Antibody variable-domain designs against the toxin ParE1/3/4

The target is toxin ParE1/3/4 from Sphingomonadales, a member of the ParE family of bacterial toxin–antitoxin proteins. The binding site spans helices, strands and adjoining loops, and the binder is an antibody Fv.

Target sequence: MAHIVRSPAARRDTIEIWRYVAQHDRTAADRLVRLFDSKLTMLRDEPLVGSPRPELATGLRSFVVGRYTLFYCPTGHGIELVRILHAARDIGSEQF

Starting design: VH: QVQLQQWGAGLLKPSETLSLTCGVYGESEGVFSFSWVRQPPGKRLEWIGEIELSRITLYHPSLKSRVTISLDMSKNQFSLNLTSVTAADTAVYFCARSDDDPDEGDQPWGQGTLVTVSS VL: DIQMTQSPSFVSASVGDRVTITCRASQGIGNKLAWYQQKPGKAPKLVIYAANRLASGVPSRFSGSGSGTEFTLTISSLQPEDFATYYCQHYYKDSSFGQGTKLEIK

Modelled complex:
């Protein structure tokens, strides 16, 4: 069975994003997290759909959802979600 | 089907504030971003900016000091304020809604509002 | 600022022709490129997003390709309703449009 593994950093990213959106609209925050989960399920089953990002880290791939980017690595049995970052942030290899 | 309808004053004097509102009608479940685009007569489309459901905004650098986009979810409306207008701001203004899900390709637009800035 | 340059500015073509319009970005934008169709007096209509994905309700004769800095829109067999002005748009961080390509009937 294919699996989704969430790194500690990715779990923190998800909570922070949810909290930031929820201060304005809890329904919107829940929908956004569900949208992330929906795309992670698709990526679990088709890990090569995202764009390779070797300049950031070996094996890293990215997938855009609105202004957020899901950063993940394919595994032998699915994917590992490494980070979720908003497009306004500077992104460097040190974040991975 | 989702429809966008827009309204606001269409004739302004220099130095006034342009204020337009866009209402979103119809059932929607999803994560969206809301944008304003303008088109001066006979010229190309110009992106003004957008607002996410998170209330994070992004504006074109040339307009950033004068523009505010706001979202009122209780009314399903978003708005554009552009301060200190000049004749260069004369254009047709459009609102649009984009789906943040990359697998959804629906993008409804408002009907357009001609805003004329006179002397 | 990312500059978007379309070519050609003007195309004269007949029904049934294949038409290709090019858009170039002044710096890399990945696949964050959309194509729009606009008829006089009307709002723009999204045709292609993410460089190569068809928008809802758009006929399959429209296709997009490219990544990075060079992108194309192709209409494989031109229909009467396709005569319009076409714009590319990047949405890499902020956004801007190309100057447009007017497609007219020969």
């Amino acid at each position: 069975m294919a699996h989704i593994v969430r790194s500690p950093a990715a779990r923190r990213d998800t909570i922070e994003i949810w909290r930031y959106v929820a201060q304005h609209d809890r329904t919107a925050a829940d929908r956004l997290v569900r949208l992330f989960d929906s795309k992670l399920t698709m990526l679990r089953d088709e890990p090569l759909v995202g764009s390779p990002r070797p300049e950031l880290a070996t094996g890293l791939r990215s997938f855009v959802v609105g202004r957020y980017t899901l950063f993940y690595c394919p595994t032998g049995h699915g994917i590992e979600l490494v980070r979720i970052l908003h497009a306004a942030r500077d992104i460097g290899s040190e974040q991975f | 089907q989702v429809q966008l309808q827009q309204w606001g004053a269409g004739l302004l004097k220099p130095s006034e504030t342009l204020s337009l509102t866009c209402g979103v009608y119809g059932e929607s479940e999803g994560v969206f971003s809301f944008s304003w685009v303008r088109q001066p007569p006979g010229k190309r489309l110009e992106w003004i900016g957008e607002i996410e459901l998170s209330r994070i905004t992004l504006y074109h650098p040339s307009l950033k000091s004068r523009v505010t986009i706001s979202l009122d979810m209780s009314k399903n409306q978003f708005s554009l304020n552009l301060t200190s207008v000049t004749a260069a701001d004369t254009a047709v203004y459009f609102c649009a809604r984009s789906d943040d899900d990359p697998d959804e390709g629906d993008q409804p637009w408002g009907q357009g509002t001609l805003v004329t800035v006179s002397s | 600022d990312i500059q978007m340059t379309q070519s050609p500015s003007f195309v004269s073509a007949s029904v049934g022709d294949r038409v290709t319009i090019t858009c170039r970005a002044s710096q890399g934008i990945g696949n964050k490129l959309a194509w729009y169709q606009q008829k006089p007096g009307k709002a723009p209509k999204l045709v292609i997003y993410a460089a190569n994905r068809l928008a809802s309700g758009v006929p399959s004769r429209f296709s997009g390709s490219g990544s990075g800095t060079e992108f194309t829109l192709t209409i494989s067999s031109l229909q009467p309703e396709d005569f319009a002005t076409y714009y590319c748009q990047h949405y890499y961080k902020d956004s801007s449009f190309g100057q447009g390509t007017k497609l007219e009937i020969k």

Numbering is sequential along each chain. All structures and binding outcomes here are computational estimates, and none has been measured. Each design is built on the current lead, initially the starting design, and compared with it.

Design 1. Heavy-chain Ser28Lys + light-chain Tyr91Phe replaces residues that graze target Arg31 and Arg67, respectively. In silico, the pair should lower affinity, and it is dropped. The lysine finds no stable partner, while the phenylalanine makes a backbone hydrogen bond to target Arg67. A positive charge near target Arg31 may be unfavorable, but the swaps are not tested separately.

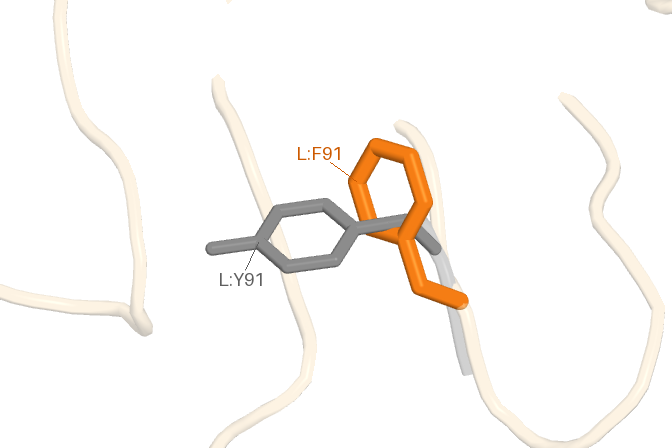
Light-chain Tyr91Phe, with no target residue near enough to draw; close-ups show old side chains in gray, new ones in orange and target residues in blue. Only one of the repeated predictions is pictured each time, with dashes for its possible hydrogen bonds; a bond that most other predictions lack is treated as absent in the text.

Design 2. Heavy-chain Gly30Leu + Val31Gln alters CDR-H1, where the glycine brushes target Arg31 and the valine rests on target Arg31, Leu32 and Leu35. After these swaps, the binder is predicted to show a large loss in affinity, so the lead stands. No reliable bound structure emerges. Polar glutamine may suit the leucine patch poorly, or the loop may need glycine's flexibility.

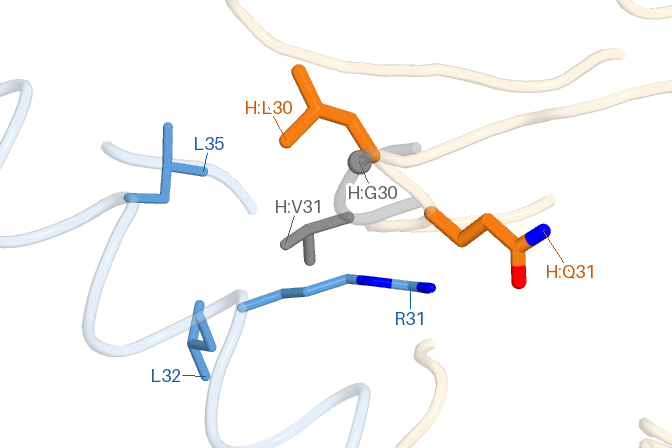
Heavy-chain Gly30Leu + Val31Gln, with target Arg31, Leu32 and Leu35.

Design 3. Heavy-chain Asp101Glu lengthens a CDR-H3 residue that lies against target Leu35 and forms a salt bridge with target Lys39. Relative to the current lead, the swap makes the predicted interaction much weaker, and it is discarded. The complex cannot be modelled with confidence. Since charge is conserved, the extra methylene probably does not fit.

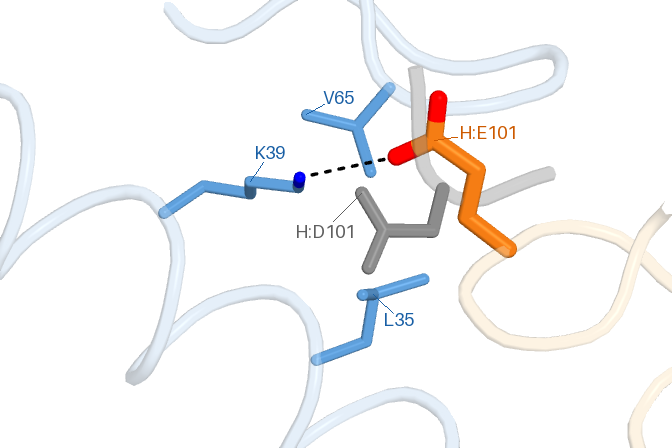
Heavy-chain Asp101Glu, with target Leu35, Lys39 and Val65.

Design 4. Heavy-chain Asp100Tyr + light-chain Asn31Ser replaces an aspartate that meets target Gly66, partly through a backbone hydrogen bond, and an asparagine with no stable contact. Per the model, the pair probably does not alter affinity, and the lead stands. The tyrosine covers target Leu32, Val65, Gly66 and Tyr68, and the serine hydrogen-bonds to target Ser51. However, the backbone bond disappears, heavy-chain Pro102 leaves target Phe63, and heavy-chain Asp103 loses its salt bridge to target Lys39. Gains and losses may cancel.

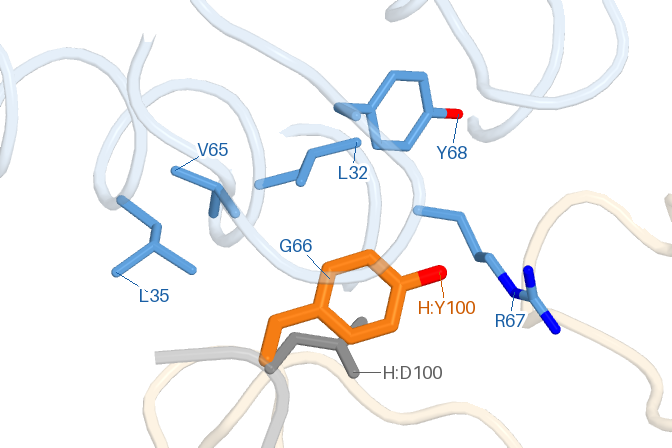
Heavy-chain Asp100Tyr, with target Leu32, Val65, Gly66 and Tyr68.

Design 5. Heavy-chain Leu53Gln + Ile56Phe is combined with light-chain Asn31Ser + Tyr91Phe. The leucine rests on target Ala28 and the isoleucine on target Tyr20 and His86; the asparagine has no stable partner, and the tyrosine grazes target Arg67. In silico, the set should raise affinity, and it becomes the current lead. Heavy-chain Gln53 keeps the leucine's contact, while heavy-chain Phe56 extends the isoleucine's to target Ala88. Light-chain Ser31 hydrogen-bonds to target Ser51, light-chain Phe91 settles against target Arg67, and light-chain Lys93 gains a salt bridge to target Asp90. Broader aromatic packing plausibly helps, though no single swap can be credited.

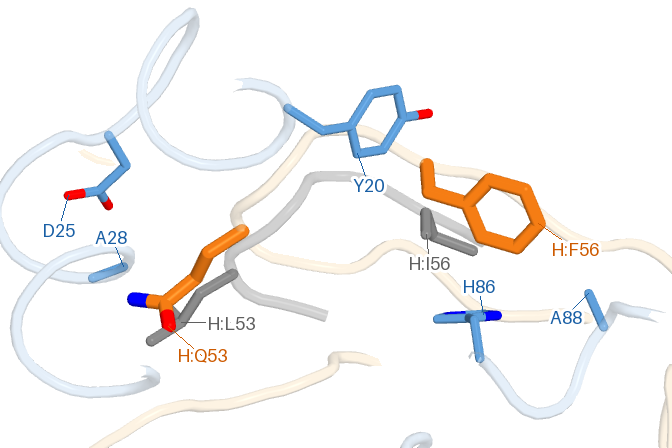
Heavy-chain Leu53Gln + Ile56Phe, with target Tyr20, Ala28, His86 and Ala88.

Design 6. Light-chain Arg53Ile + Tyr92Arg removes an arginine that lies on target Phe63 and hydrogen-bonds to the backbone of target Val64, and a tyrosine that skims target Ala87 and Ile91. After these swaps, the binder is expected to show parity in affinity with the current lead, which is retained. The isoleucine makes no lasting contact, and the new arginine only brushes target Arg67 and Ala87. The lost contacts apparently contribute little.

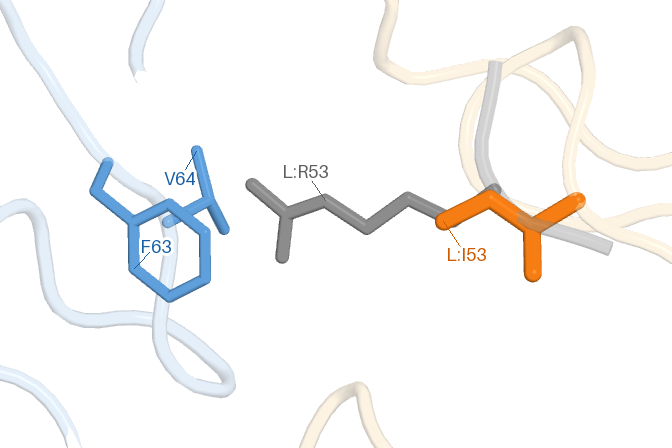
Light-chain Arg53Ile, with target Phe63 and Val64.

Design 7. Heavy-chain Glu29Ser shortens and neutralizes a residue lying against target Arg31. Relative to the current lead, the modelled interaction is neither stronger nor weaker, and the swap is not kept. Serine scarcely reaches the arginine, suggesting that the glutamate's contact is dispensable.

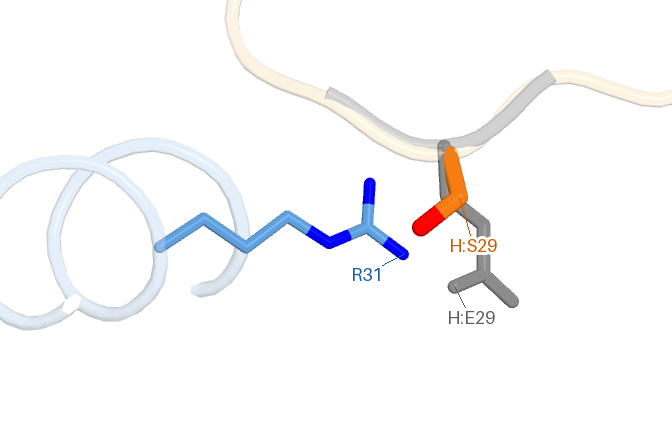
Heavy-chain Glu29Ser, with target Arg31.

Design 8. Heavy-chain Arg55Pro + Asp100Asn changes the arginine resting on target His24 and the aspartate whose backbone pairs with target Gly66. Per the model, the pair probably lowers affinity, and it is dropped. Both new residues keep the old contacts, which therefore do not explain the loss. Proline may strain CDR-H2, although the asparagine could also be responsible.

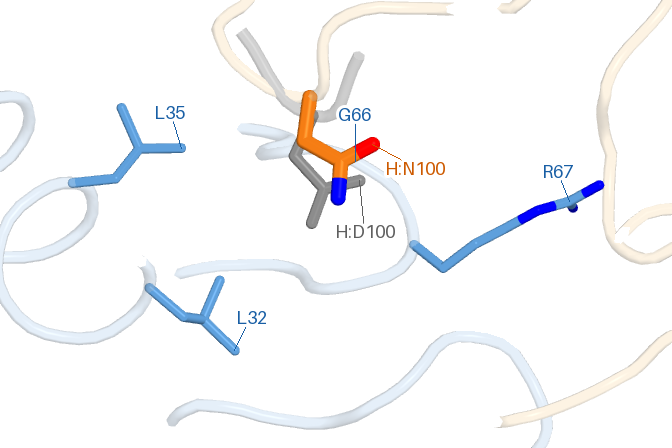
Heavy-chain Asp100Asn, with target Leu32, Leu35, Gly66 and Arg67.

Design 9. Heavy-chain Gly30Lys accompanies light-chain Gly30Met + Phe91Met + Lys93Arg. The glycines graze target Arg31 and Arg53, respectively, and the phenylalanine lies on target Arg67. The original lysine pairs its backbone with target Ala87, touches target Ala88 and forms a salt bridge with target Asp90. In silico, the set should lower affinity sharply, so the lead stands. Light-chain Met30 gains packing on target Arg53, Phe71 and Ile91, but light-chain Met91 trades packing on target Arg67 for a backbone hydrogen bond. Light-chain Arg93 keeps the salt bridge while losing target Ala87 and Ala88. These losses may matter, as may placing heavy-chain Lys30 beside the like-charged target Arg31.

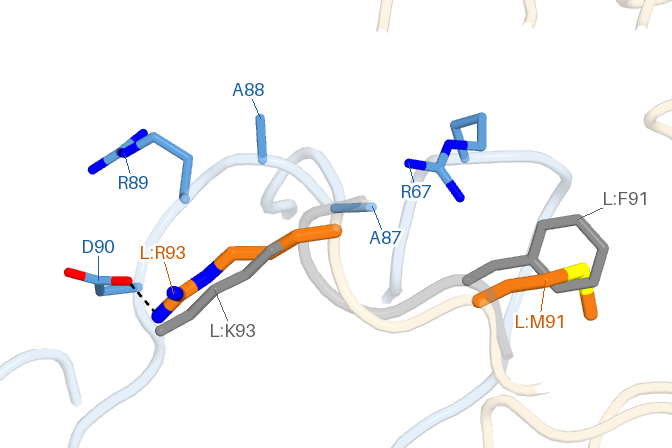
Light-chain Phe91Met + Lys93Arg, with target Arg67, Ala87, Ala88 and Asp90.

Design 10. Heavy-chain Asp101Asn removes the charge from the residue that touches target Leu35 and pairs with target Lys39. After this swap, the binder is predicted to match the current lead in affinity, and aspartate stays. Asparagine preserves the packing and hydrogen-bonds to the lysine. Together with design 3, this suggests that length matters more here than charge.

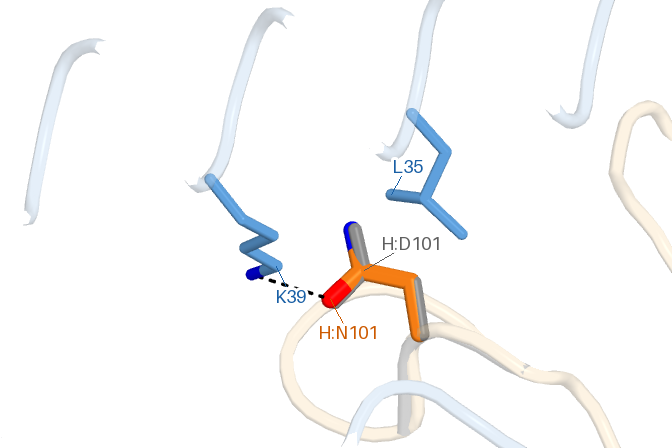
Heavy-chain Asp101Asn, with target Leu35 and Lys39.

Design 11. Heavy-chain Glu29Asp + Asp100Tyr revisits the glutamate against target Arg31 and the aspartate against target Gly66. Relative to the current lead, the pair makes the predicted interaction stronger, and both swaps are carried forward. Heavy-chain Asp29 forms a salt bridge with target Arg31. The tyrosine covers target Leu32, Val65, Gly66 and Tyr68 and, unlike in design 4, preserves the backbone bond to target Gly66. Either the ion pair or the added packing could account for the gain.

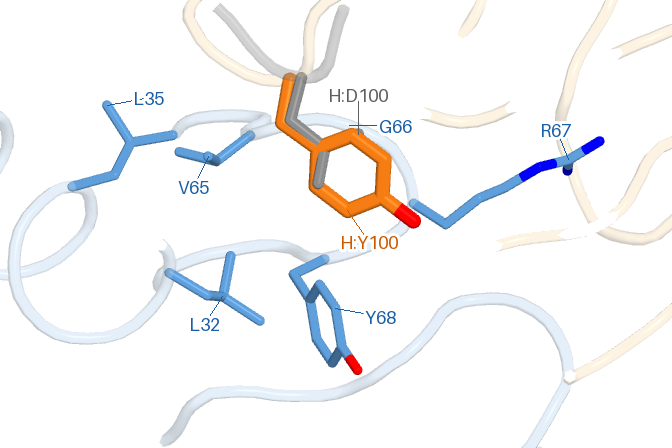
Heavy-chain Asp100Tyr, with target Leu32, Val65, Gly66 and Tyr68.

Design 12. Heavy-chain Leu58Phe + Tyr100Asp + Asp103Asn is joined by light-chain Asp94Gly. The leucine touches target Arg67 and Ala88, and the tyrosine covers the patch around target Gly66. Heavy-chain Asp103 pairs with target Lys39, and light-chain Asp94 grazes target Arg67. Per the model, the set probably lowers affinity greatly, and it is discarded. The phenylalanine shifts to target His86, Ala87 and Ala88, heavy-chain Asp100 retains only target Gly66, the asparagine loses the salt bridge, and the glycine has no stable partner. Light-chain Phe91 and Lys93 also lose backbone bonds to target Arg67, so a looser hold on that arginine may contribute.

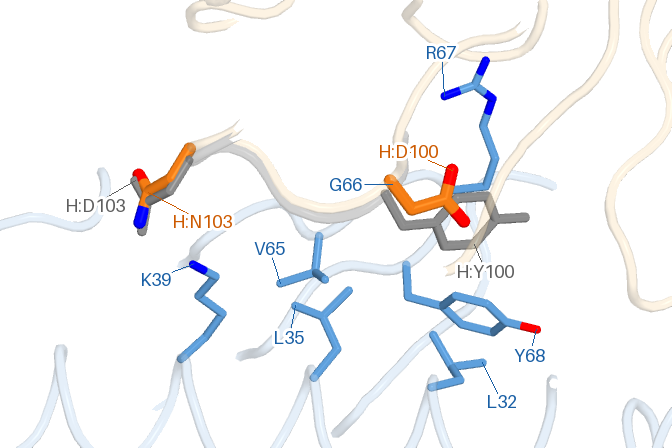
Heavy-chain Tyr100Asp + Asp103Asn, with target Leu32, Lys39, Gly66 and Tyr68.

Design 13. Heavy-chain Gln53Leu + light-chain Lys32Tyr replaces the glutamine on target Ala28 and a lysine that skims target Val64, Thr69 and Ala87. In silico, the pair should not alter affinity, and neither swap is kept. The leucine still meets target Ala28. The tyrosine lies against target Val64, Thr69, Ala87 and Ile91 and hydrogen-bonds to the threonine. Meanwhile CDR-H3 loses contacts with target Phe63 and Lys39, and light-chain Phe91 its backbone bond to target Arg67, perhaps offsetting the new packing.

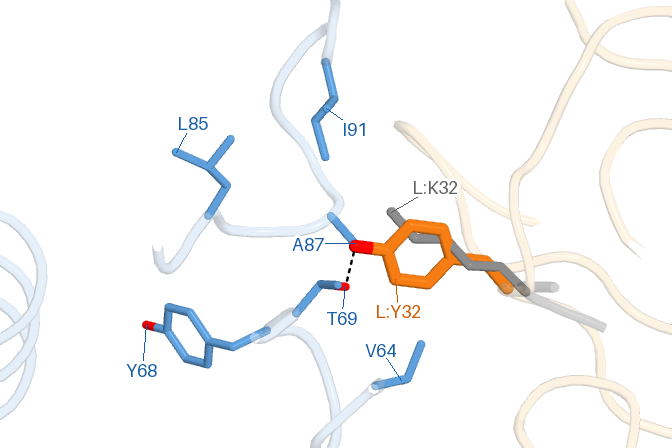
Light-chain Lys32Tyr, with target Val64, Thr69, Ala87 and Ile91.

Design 14. Heavy-chain Arg55Gln neutralizes the residue resting on target His24. After this swap, the binder is expected to show no change in affinity, so the lead stands. Glutamine makes the same contact, which seems not to need a positive charge.

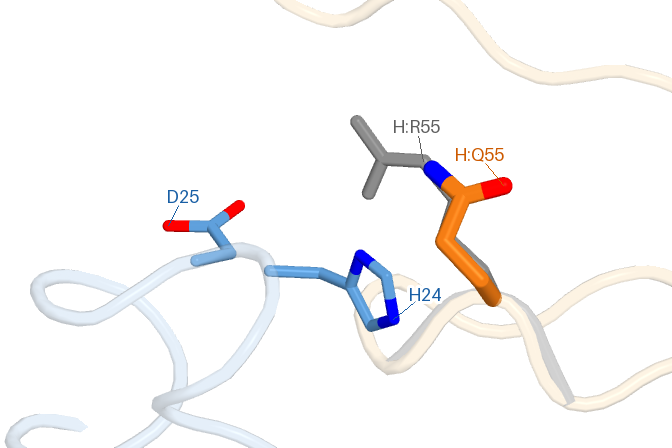
Heavy-chain Arg55Gln, with target His24 and Asp25.

Design 15. Heavy-chain Tyr100Thr removes the ring covering target Leu32, Val65, Gly66 and Tyr68. Relative to the current lead, the modelled interaction is about equally strong, and tyrosine stays. Threonine touches target Leu35 and Val65 and keeps the backbone bond to target Gly66. Some nonpolar contact alongside that bond may suffice, without an aromatic ring.

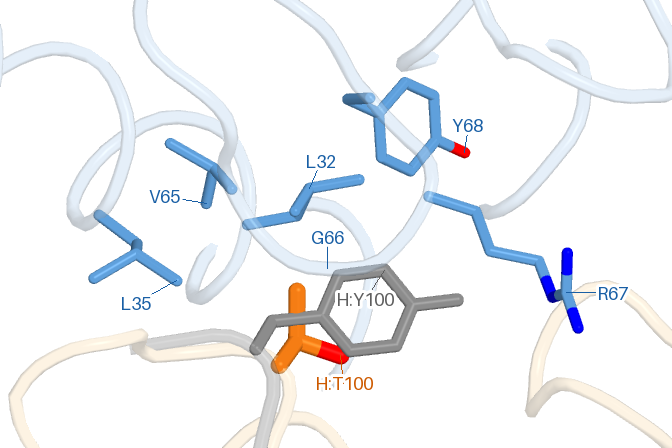
Heavy-chain Tyr100Thr, with target Leu32, Leu35, Val65, Gly66 and Tyr68.

Design 16. Heavy-chain Gln53His + Arg55Asn changes the residues on target Ala28 and His24, respectively. Per the model, the pair probably leaves affinity unchanged, and it is not adopted. Both contacts persist, and the histidine adds a hydrogen bond to target Asp25. This may be offset by heavy-chain Asp29 losing its salt bridge and heavy-chain Phe56 leaving target Tyr20.

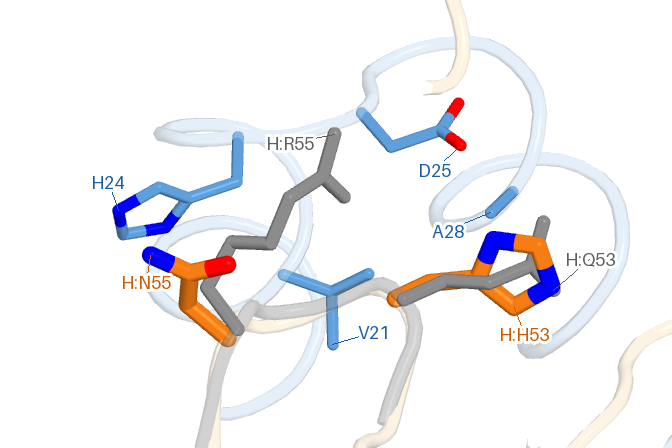
Heavy-chain Gln53His + Arg55Asn, with target His24, Asp25 and Ala28.

Design 17. Light-chain Lys32Leu replaces the lysine that skims target Val64, Thr69 and Ala87. In silico, the swap should raise affinity, and it becomes the current lead. Leucine nestles against target Val64 and Ala87. Light-chain Ala50 also reaches target Val64, and light-chain Tyr92 hydrogen-bonds to the backbone of target Ile91, although CDR-H3 gives up contacts with target Phe63 and Val65. A medium-sized aliphatic group probably suits this nonpolar patch better than a charge. The bulkier tyrosine brings no predicted gain in design 13, though a second swap clouds that comparison.

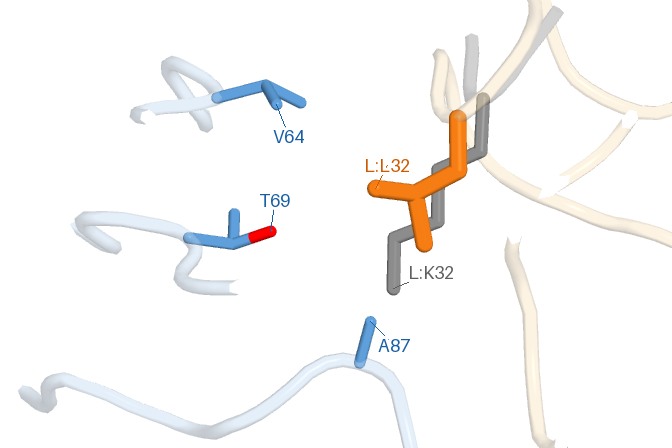
Light-chain Lys32Leu, with target Val64, Thr69 and Ala87.

Design 17 is the best overall, with a confidently modelled interface and predicted binding far stronger than at the start. It carries heavy-chain Glu29Asp + Leu53Gln + Ile56Phe + Asp100Tyr and light-chain Asn31Ser + Lys32Leu + Tyr91Phe.

Final design: VH: QVQLQQWGAGLLKPSETLSLTCGVYGESDGVFSFSWVRQPPGKRLEWIGEIEQSRFTLYHPSLKSRVTISLDMSKNQFSLNLTSVTAADTAVYFCARSDYDPDEGDQPWGQGTLVTVSS VL: DIQMTQSPSFVSASVGDRVTITCRASQGIGSLLAWYQQKPGKAPKLVIYAANRLASGVPSRFSGSGSGTEFTLTISSLQPEDFATYYCQHFYKDSSFGQGTKLEIK

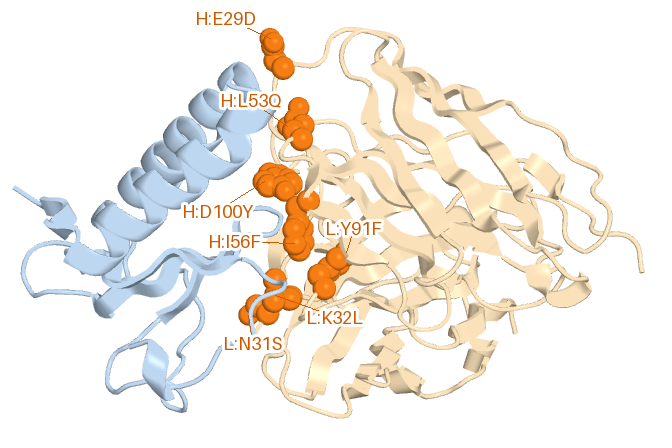
The whole final complex, with the target in pale blue, the binder in pale orange and side chains that differ from the start as orange spheres.

The predictions favor a binder that surrounds target Arg67, here through heavy-chain Ser33, Glu50, Glu52 and Tyr100 and light-chain Phe91, and covers the nonpolar patches nearby. The clearest single-swap evidence supports leucine at light-chain 32, against target Val64 and Ala87, and a short aspartate or asparagine at heavy-chain 101, facing target Lys39. At heavy-chain 100, tyrosine or threonine serves, each pairing its backbone with target Gly66. Combined swaps support heavy-chain Phe56 against target Tyr20 and His86, heavy-chain Asp29 beside target Arg31, and light-chain Ser31 at target Ser51. They also favor retaining heavy-chain Val31 near target Leu32 and light-chain Lys93 at target Asp90. Heavy-chain 53 and 55 tolerate several side chains.

The predictions most clearly disfavor glutamate at heavy-chain 101. With less certainty, because these swaps come only in groups, they also argue against replacing heavy-chain Gly30, placing lysine near target Arg31, introducing proline at heavy-chain 55 and loosening the contacts around target Arg67.